Designing a minibinder for SoxY

The target was the thiosulfate oxidation carrier protein SoxY from an unclassified Hydrogenobaculum.

Target sequence: MLDRRELFKLGTGAWLGLALAPILEVPILSIGAPATPQEDAKSLEKIEKSLQKVFGKSLKDVKQDPKVKLSSPTIAENGLHVPVSVEADYPIEDIKSLHIFVDENPDPHISYIELTPLSGKAFFQVPIRMAQSSYVRGIALLKDGSLVGDFKFTKVTVGGCG

Starting binder: MKREEILEIAEKVFKVPINPFTTEGPLFSFFLLRKGKIPIAVALYEDDDGRIVAEILYDGEIYELEADNKKEPIAEFLEDVAEAVDELVQ

Here is the predicted structure of the unmutated complex.
């Protein structure tokens, strides 16, 4: 019986709307600017070490693939509860696991799931913690050992410790 | 508490296939698998007072349940989480 304790809605629907509210910060006035900030050398070294640890591979081994869709807000006002999903348009039997990386977190390999036939489809949705503004990467490890992925830069207004 | 113990309890309580996943922050997290539907995510945290807190991700929204106190048995708490999930999906 639910009335023994209260269920709180954290209001992520309103937060998703707020995360999109500063569309003006999408660089209409800066059309020539990069769509995402360039990472510095320390951040690149950290994500490279993480990928090497998790997969034995480097960032260049992750193929950008339109069949992999990462959903992450452009702006997250609360880094403690950033709604992220990874979907791969591959047969579930071809996928070993889905992974989420946040380059600027202390440990970039923040989430993963190993898929089973019972999963129904190759989809992984989770609220994540982001320590600061960062690339968010969705990577599918295929059973043939290849890596396919997508990425997006998410700005964080109030960072979450992760 | 061991992940295997929580998984066994959750499998009994929720009565649907469960797929554990790893994410930074929660003590334990898993999907409730639903045939042909987006899974429901459940993540268990320990708050600063030592209480277990469940976050439920359903239909793009995050919902939260808190244990009554830090001594509440996990199985009783997960039964209430299951009731909350049932009410959310109705």
């Amino acid at each position: 019986m639910l009335d023994r304790r209260e269920l709180f809605k954290l209001g992520t629907g309103a937060w998703l709307g707020l995360a999109l509210a500063p569309i003006l910060e999408v660089p209409i006035l800066s059309i020539g600017a990069p769509a995402t900030p360039q990472e510095d050398a320390k951040s690149l070294e950290k994500i490279e070490k993480s990928l090497q640890k998790v997969f034995g591979k480097s960032l260049k081994d992750v193929k950008q693939d339109p069949k992999v869709k990462l959903s992450s807000p452009t702006i997250a006002e609360n880094g403690l509860h950033v709604p992220v999903s990874v979907e791969a348009d591959y047969p579930i039997e071809d996928i070993k696991s889905l992974h989420i990386f946040v380059d600027e977190n202390p440990d970039p390999h923040i989430s993963y799931i190993e898929l089973t036939p019972l999963s129904g489809k190759a989809f992984f949705q989770v609220p994540i913690r982001m320590a600061q503004s960062s690339y968010v990467r969705g990577i599918a490890l295929l059973k043939d050992g290849s890596l396919v992925g997508d990425f997006k830069f998410t700005k964080v207004t109030v960072g979450g410790c992760g | 508490m061991k992940r295997e113990e929580i998984l066994e309890i959750a499998e009994k309580v929720f009565k649907v296939p469960i797929n554990p996943f790893t994410t930074e922050g929660p003590l334990f997290s898993f999907f409730l698998l639903r045939k042909g539907k987006i899974p429901i995510a459940v993540a268990l945290y320990e708050d600063d007072d030592g209480r277990i807190v469940a976050e439920i991700l359903y239909d793009g929204e995050i919902y939260e349940l808190e244990a009554d106190n830090k001594k509440e048995p996990i199985a009783e708490f997960l039964e209430d989480v299951a009731e909350a999930v049932d009410e959310l999906v109705q």

Every structure and outcome here came from computation rather than from a laboratory measurement.

Mutant 1. After Ile62Trp and Glu83Phe, the binder was predicted to hold the target more loosely than the baseline, at this point the starting design. Binder Ile62, in the fifth strand, had paired its backbone with target Leu10 and packed against Leu10 and Pro127, while helical Glu83 only grazed the target. The mutant could not be placed reliably. Tryptophan may have been too bulky, though the replacements were not tested separately.

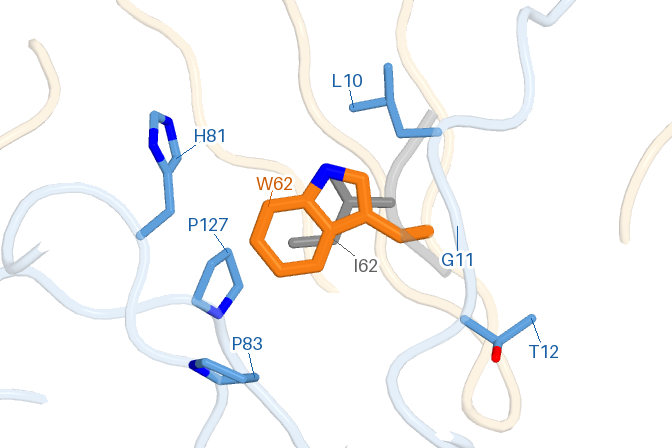
Ile62Trp near target Leu10, His81, Pro83 and Pro127, with the old side chain gray, the new one orange and the target's residues blue. In every panel, a dashed line is a polar contact in that particular model; a bond that most other predictions lack is treated as absent in the text.

Mutant 2. Gly25Tyr with Ile56Val came out level with the baseline in predicted binding. The new loop tyrosine lay against target Arg129 and Gly162 and hydrogen-bonded to the latter's backbone, while binder position 56 stayed out of contact. Binder Asn19 and Phe31 lost their grip on target Ile113, which may have offset the gains.

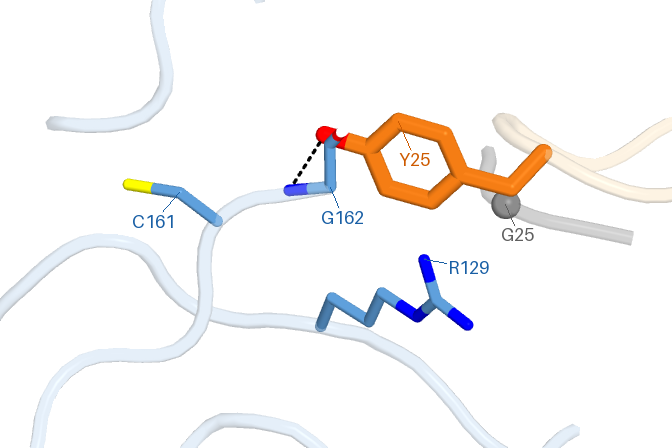
Gly25Tyr beside target Arg129, Cys161 and Gly162.

Mutant 3. Leu65Tyr plus Glu83Trp against the baseline was a predicted tie. In the binder's fifth strand, Tyr65 kept the leucine's contacts with target Arg5 and Leu7 and added Arg4, and Trp83 also reached Arg5. Aromatic rings can stack on arginine, but these brought no evident benefit. Since position 83 accepted a large ring, Ile62Trp became the likelier problem in mutant 1.

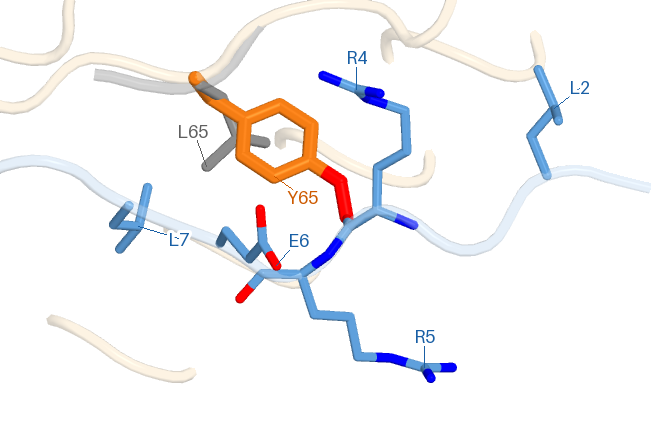
Leu65Tyr with target Arg4, Arg5 and Leu7.

Mutant 4. One would expect the Leu57Met and Glu72Val mutant to bind about as tightly as the baseline. Met57, in the binder's fourth strand, still covered target Gln125, Val126 and Pro127 and also touched Pro83. Val72 gave up a loop salt bridge to target Arg5, perhaps affordable because binder Asp68 and Asp80 also paired with that arginine.

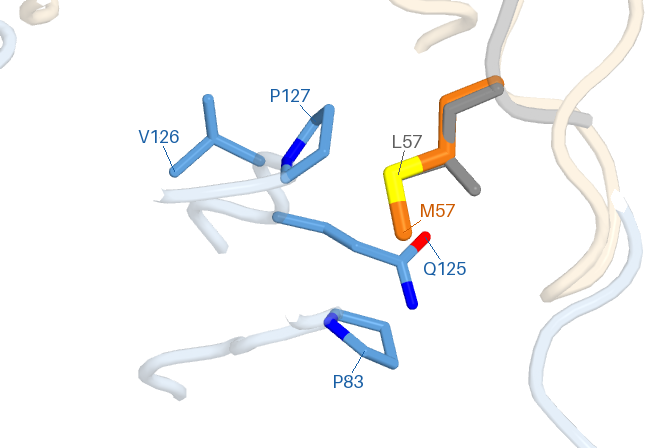
Leu57Met against target Pro83, Gln125, Val126 and Pro127.

Mutant 5. The computed verdict on Ala41Leu with Glu87Asp was strongly detrimental. Binder Ala41, in the third strand, had just brushed target Gln125, and helical Glu87 had rested on target Leu2. No dependable complex emerged. Leucine may have crowded a spot sized for alanine, or aspartate may have weakened the helix.

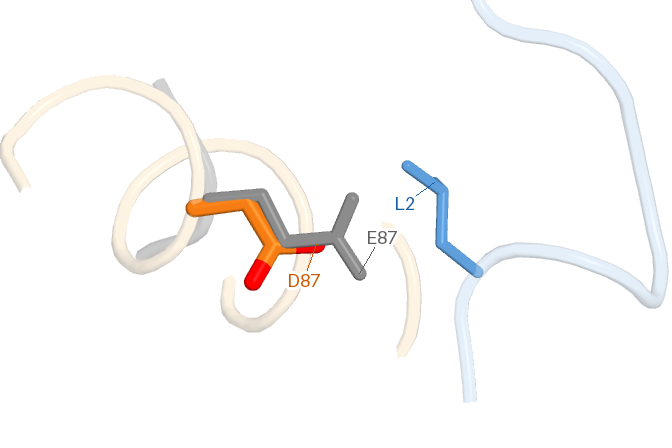
Glu87Asp near target Leu2, with the mutant laid onto the earlier design's pose.

Mutant 6. With Ile38Leu and Glu66Asp, the binder's predicted hold was about the same as the baseline's. In its loop, Leu38 packed against target Phe123 as isoleucine had, a like-for-like hydrophobic exchange. Asp66 lost a backbone hydrogen bond to target Arg5 at no apparent net cost.

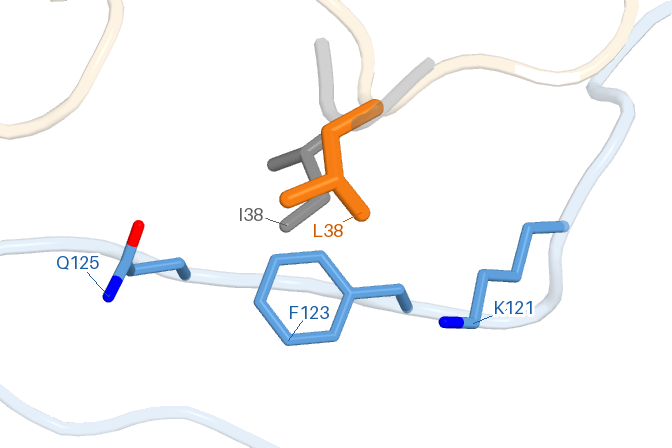
Ile38Leu near target Lys121, Phe123 and Gln125.

Mutant 7. Asn19Leu with Arg51Tyr placed above the baseline in predicted binding. Position 19, in the binder's first strand, lost its hydrogen bond to the backbone of target Glu114 but now offered target Ile113 a fully nonpolar partner. Binder Pro39 and Ala41 also engaged target Gln125. Position 51 made no lasting contact before or after, so leucine was the more plausible cause, although an indirect role for tyrosine remained possible. Both replacements entered the baseline.

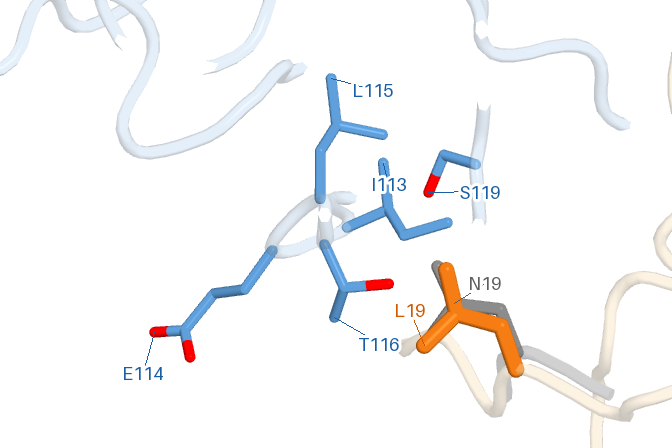
Asn19Leu beside target Ile113, Glu114 and Leu115.

Mutant 8. Between the baseline and Ile38Leu plus Ile40Ser, the predicted advantage went to the baseline. Leu38 no longer reached target Phe123, and neighboring binder Pro39 and Ala41 let go of target Gln125. Ile38Leu had been tolerated earlier, which cast suspicion on the serine. Ile40 had hardly met the target, so it may have served to support the binder's third strand.

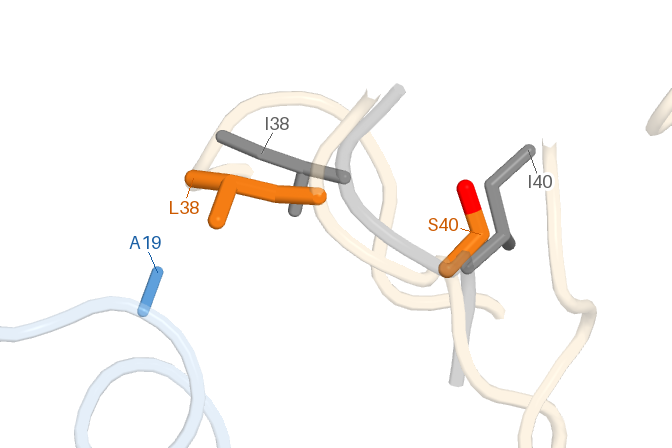
Ile38Leu and Ile40Ser with target Ala19, the old binder laid onto the new pose.

Mutant 9. The Ile62Leu and Glu76Gln mutant would be expected to bind far more weakly than the baseline. Leu62 kept its backbone pairing and packing with target Leu10 but lost target His81, Val82, Pro83 and Pro127. Helical Gln76 gave up a salt bridge to target Arg4. Either loss could have mattered, but together with mutant 1 this suggested that position 62 depended on isoleucine's particular shape.

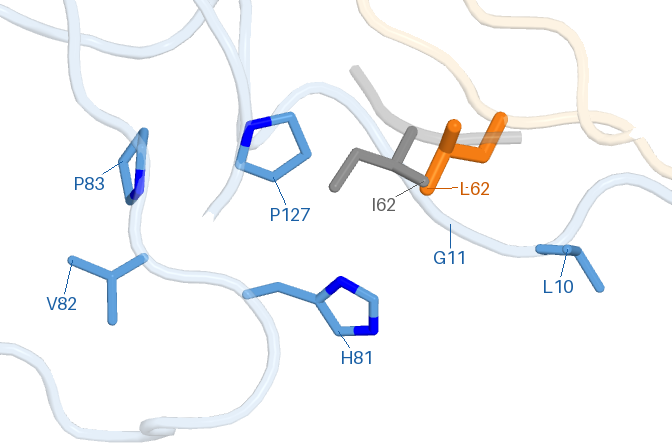
Ile62Leu among target Leu10, His81, Val82, Pro83 and Pro127.

Mutant 10. Leu19Val with Leu88Asp was judged very harmful to predicted binding. Binder Leu19 had packed on target Ile113, and Leu88, near the end of the second helix, on target Leu7. The mutant's position on the target was uncertain. Valine may have been too short, and aspartate would have put a charge where two leucines had met.

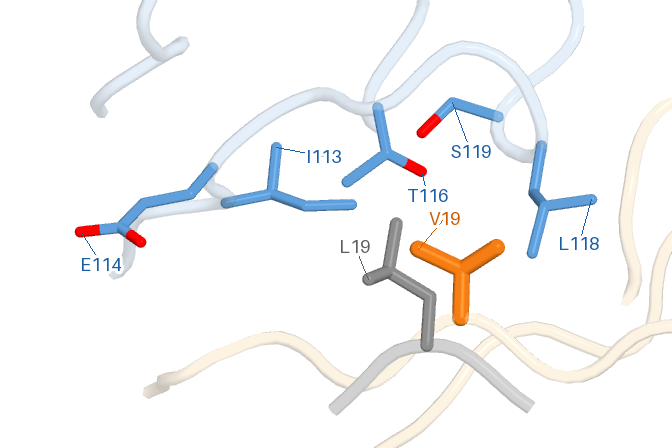
Leu19Val near target Ile113, Glu114 and Leu118.

Mutant 11. After Ile38His and Ala67Trp, the modelled grip was looser than the baseline's. His38 still touched target Phe123 and added Lys121, while Trp67 only skimmed target Arg5, like the alanine before it. Next door, binder Asp68 lost its salt bridges to target Arg4 and Arg5. The tryptophan may have disturbed that loop, or histidine may have suited Phe123 less well.

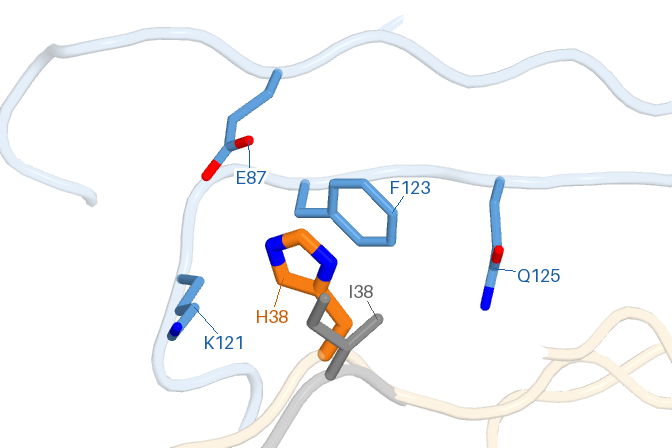
Ile38His with target Lys121, Phe123 and Gln125.

Mutant 12. Phe21Asp with Leu88Ala fell far below the baseline in predicted binding. The binder's loop residue Phe21 had covered target Ile113, Phe124 and Val126, a greasy patch ill suited to aspartate. Alanine also trimmed away most of the side chain that had met target Leu7. No trustworthy arrangement was found, and both losses of hydrophobic surface were plausible causes.

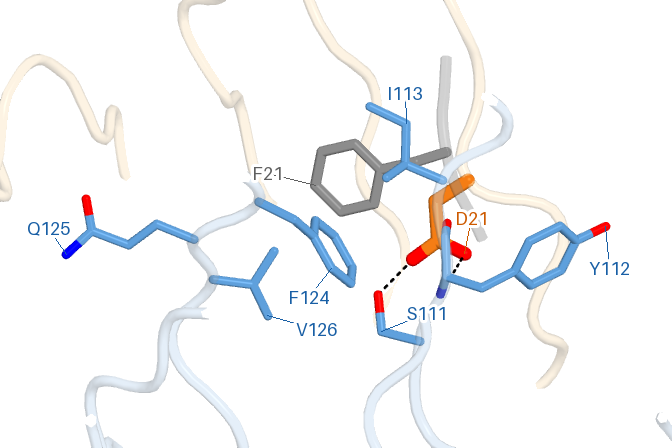
Phe21Asp facing target Ile113, Phe124 and Val126.

Mutant 13. Glu83Lys and Glu87Lys together drew even with the baseline in the prediction. Neither lysine kept the glutamates' contacts with the first residues of the target, and a few contacts along the binder's fifth strand lapsed too. Tolerance of two charge reversals suggested that these helix positions were peripheral, and made Ala41Leu the stronger suspect in mutant 5.

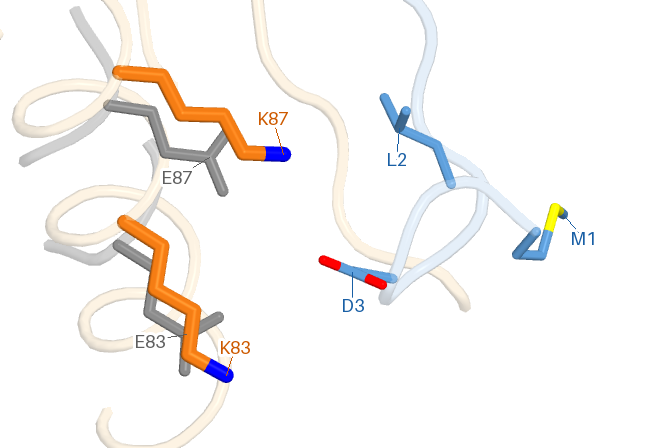
Glu83Lys and Glu87Lys near target Met1, Leu2 and Asp3.

Mutant 14. One would expect Leu19Met with Leu65Phe to bind much more weakly than the baseline. The binder's leucines had packed on target Ile113 and on target Arg5 and Leu7, respectively, and the mutant gave no convincing complex. Tyrosine had been tolerated at 65 on the earlier baseline, hinting that methionine fitted poorly at 19. The old contacts alone did not explain so large a drop.

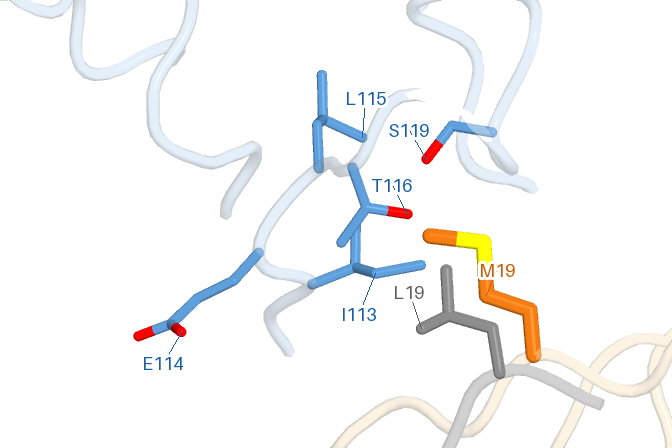
Leu19Met beside target Ile113, Glu114 and Leu115.

Mutant 15. The computed effect of Glu66His with Glu72Asp was unfavorable. His66 lost the backbone hydrogen bond to target Arg5, and the shorter Asp72 bridged only to Arg5, where glutamate had also reached Arg4. Binder Asp68 ended up near the like-charged target Asp3. Earlier replacements at 66 and 72 had each been tolerated, so the cost may have come from histidine itself or from disturbing both sites at once.

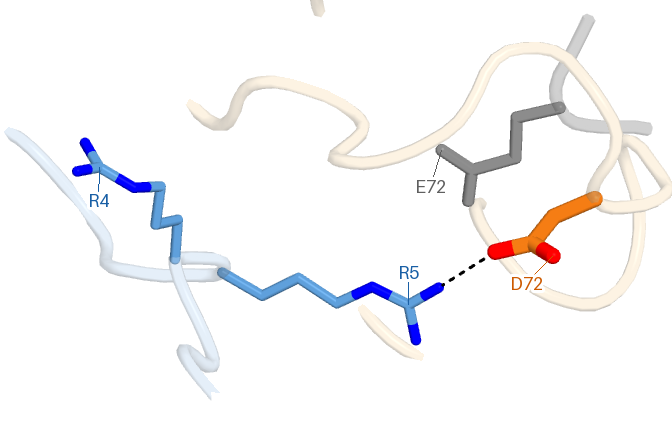
Glu72Asp with target Arg4 and Arg5.

Mutant 16. Carrying Leu33Tyr and Tyr63Ile, the binder was predicted to hold on far more loosely than the baseline. Its loop residue Leu33 had rested on target Leu118 and Ser119, and Tyr63 had stretched along target Leu7, Phe8 and Lys9. With no reliable placement for the mutant, crowding at 33 and lost aromatic coverage at 63 both remained possible explanations.

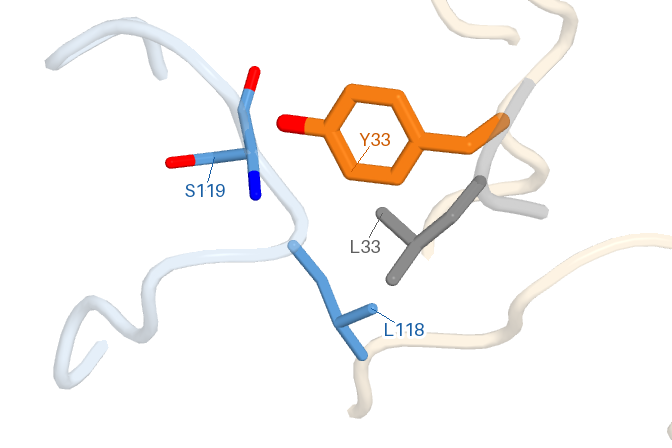
Leu33Tyr next to target Leu118 and Ser119.

Mutant 17. Thr22Arg with Phe31Met rose far above the baseline in predicted binding. In its loop, Arg22 kept threonine's backbone hydrogen bonds to target Ser111 and Tyr112 and still packed on Tyr112. Met31, in the second strand, retained target Phe124 but released Ile113 and Gln125, while binder Pro39 gained target Phe123. Arginine may have lain more favorably along the tyrosine ring, or flexible methionine may have eased the fit, but the contacts did not account for the size of the gain. Both replacements were carried forward.

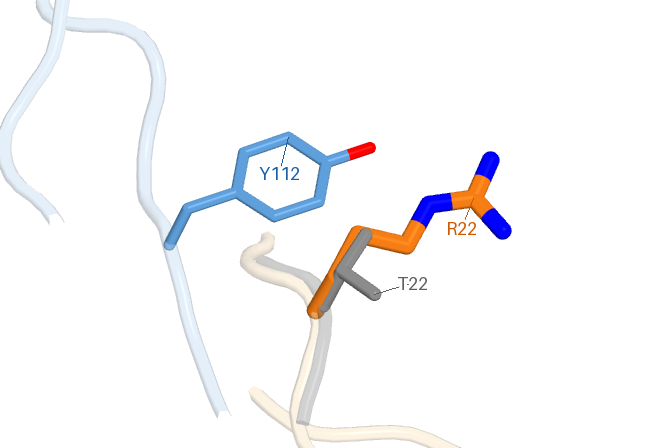
Thr22Arg against target Tyr112.

Mutant 18. Lys37Asp plus Asp68Glu against the new baseline ended in a predicted draw. Binder position 37 stayed clear of the target. Glu68 preserved the loop's salt bridge to target Arg5 and added packing on Arg4 and Arg5, suggesting that either acid could serve there.

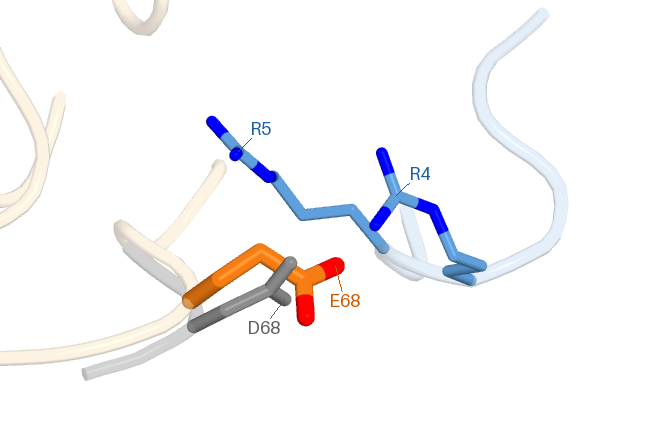
Asp68Glu with target Arg4 and Arg5.

The best design was mutant 17, carrying Asn19Leu, Arg51Tyr, Thr22Arg and Phe31Met. Its interface was modelled with confidence, and it was predicted to bind far better than the starting binder.

Final binder: MKREEILEIAEKVFKVPILPFRTEGPLFSFMLLRKGKIPIAVALYEDDDGYIVAEILYDGEIYELEADNKKEPIAEFLEDVAEAVDELVQ

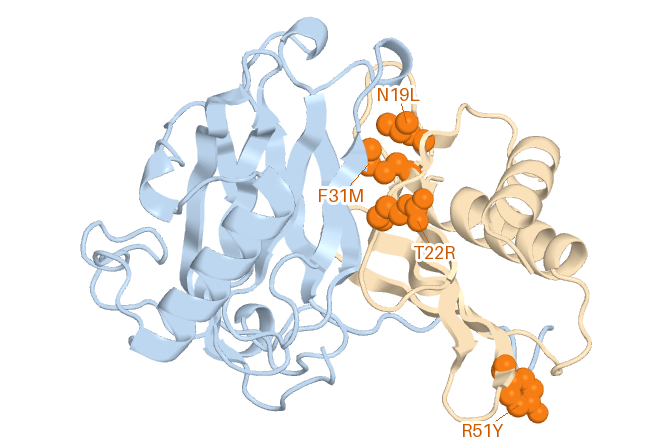
The final complex, with the target pale blue, the binder pale orange and the side chains that differ from the start as orange spheres.

For SoxY, the predictions favored two stretches of backbone pairing backed by well-fitted hydrophobic side chains. In one, binder residues 22 and 24 paired with target Tyr112 and Ile110. Around it, the preferred binder had Leu19 on target Ile113, Phe21 on target Ile113, Phe124 and Val126, and Arg22 on target Tyr112 together with Met31 on target Phe124. In the other, binder residues 62 and 64 paired with target Leu10 and Phe8, with Ile62 reaching target Pro83 and Pro127, and Tyr63 and Leu88 covering target Leu7. Leucine or methionine at binder position 57 suited target Gln125 through Pro127. Acidic side chains complemented target Arg4 and Arg5, though not every salt bridge seemed necessary.

The predictions argued against reshaping binder positions 19 and 62, enlarging 33 or 41, shrinking 63, or stripping hydrophobic side chains from 21, 40 and 88. Since replacements always came in pairs, each of these preferences remained an inference.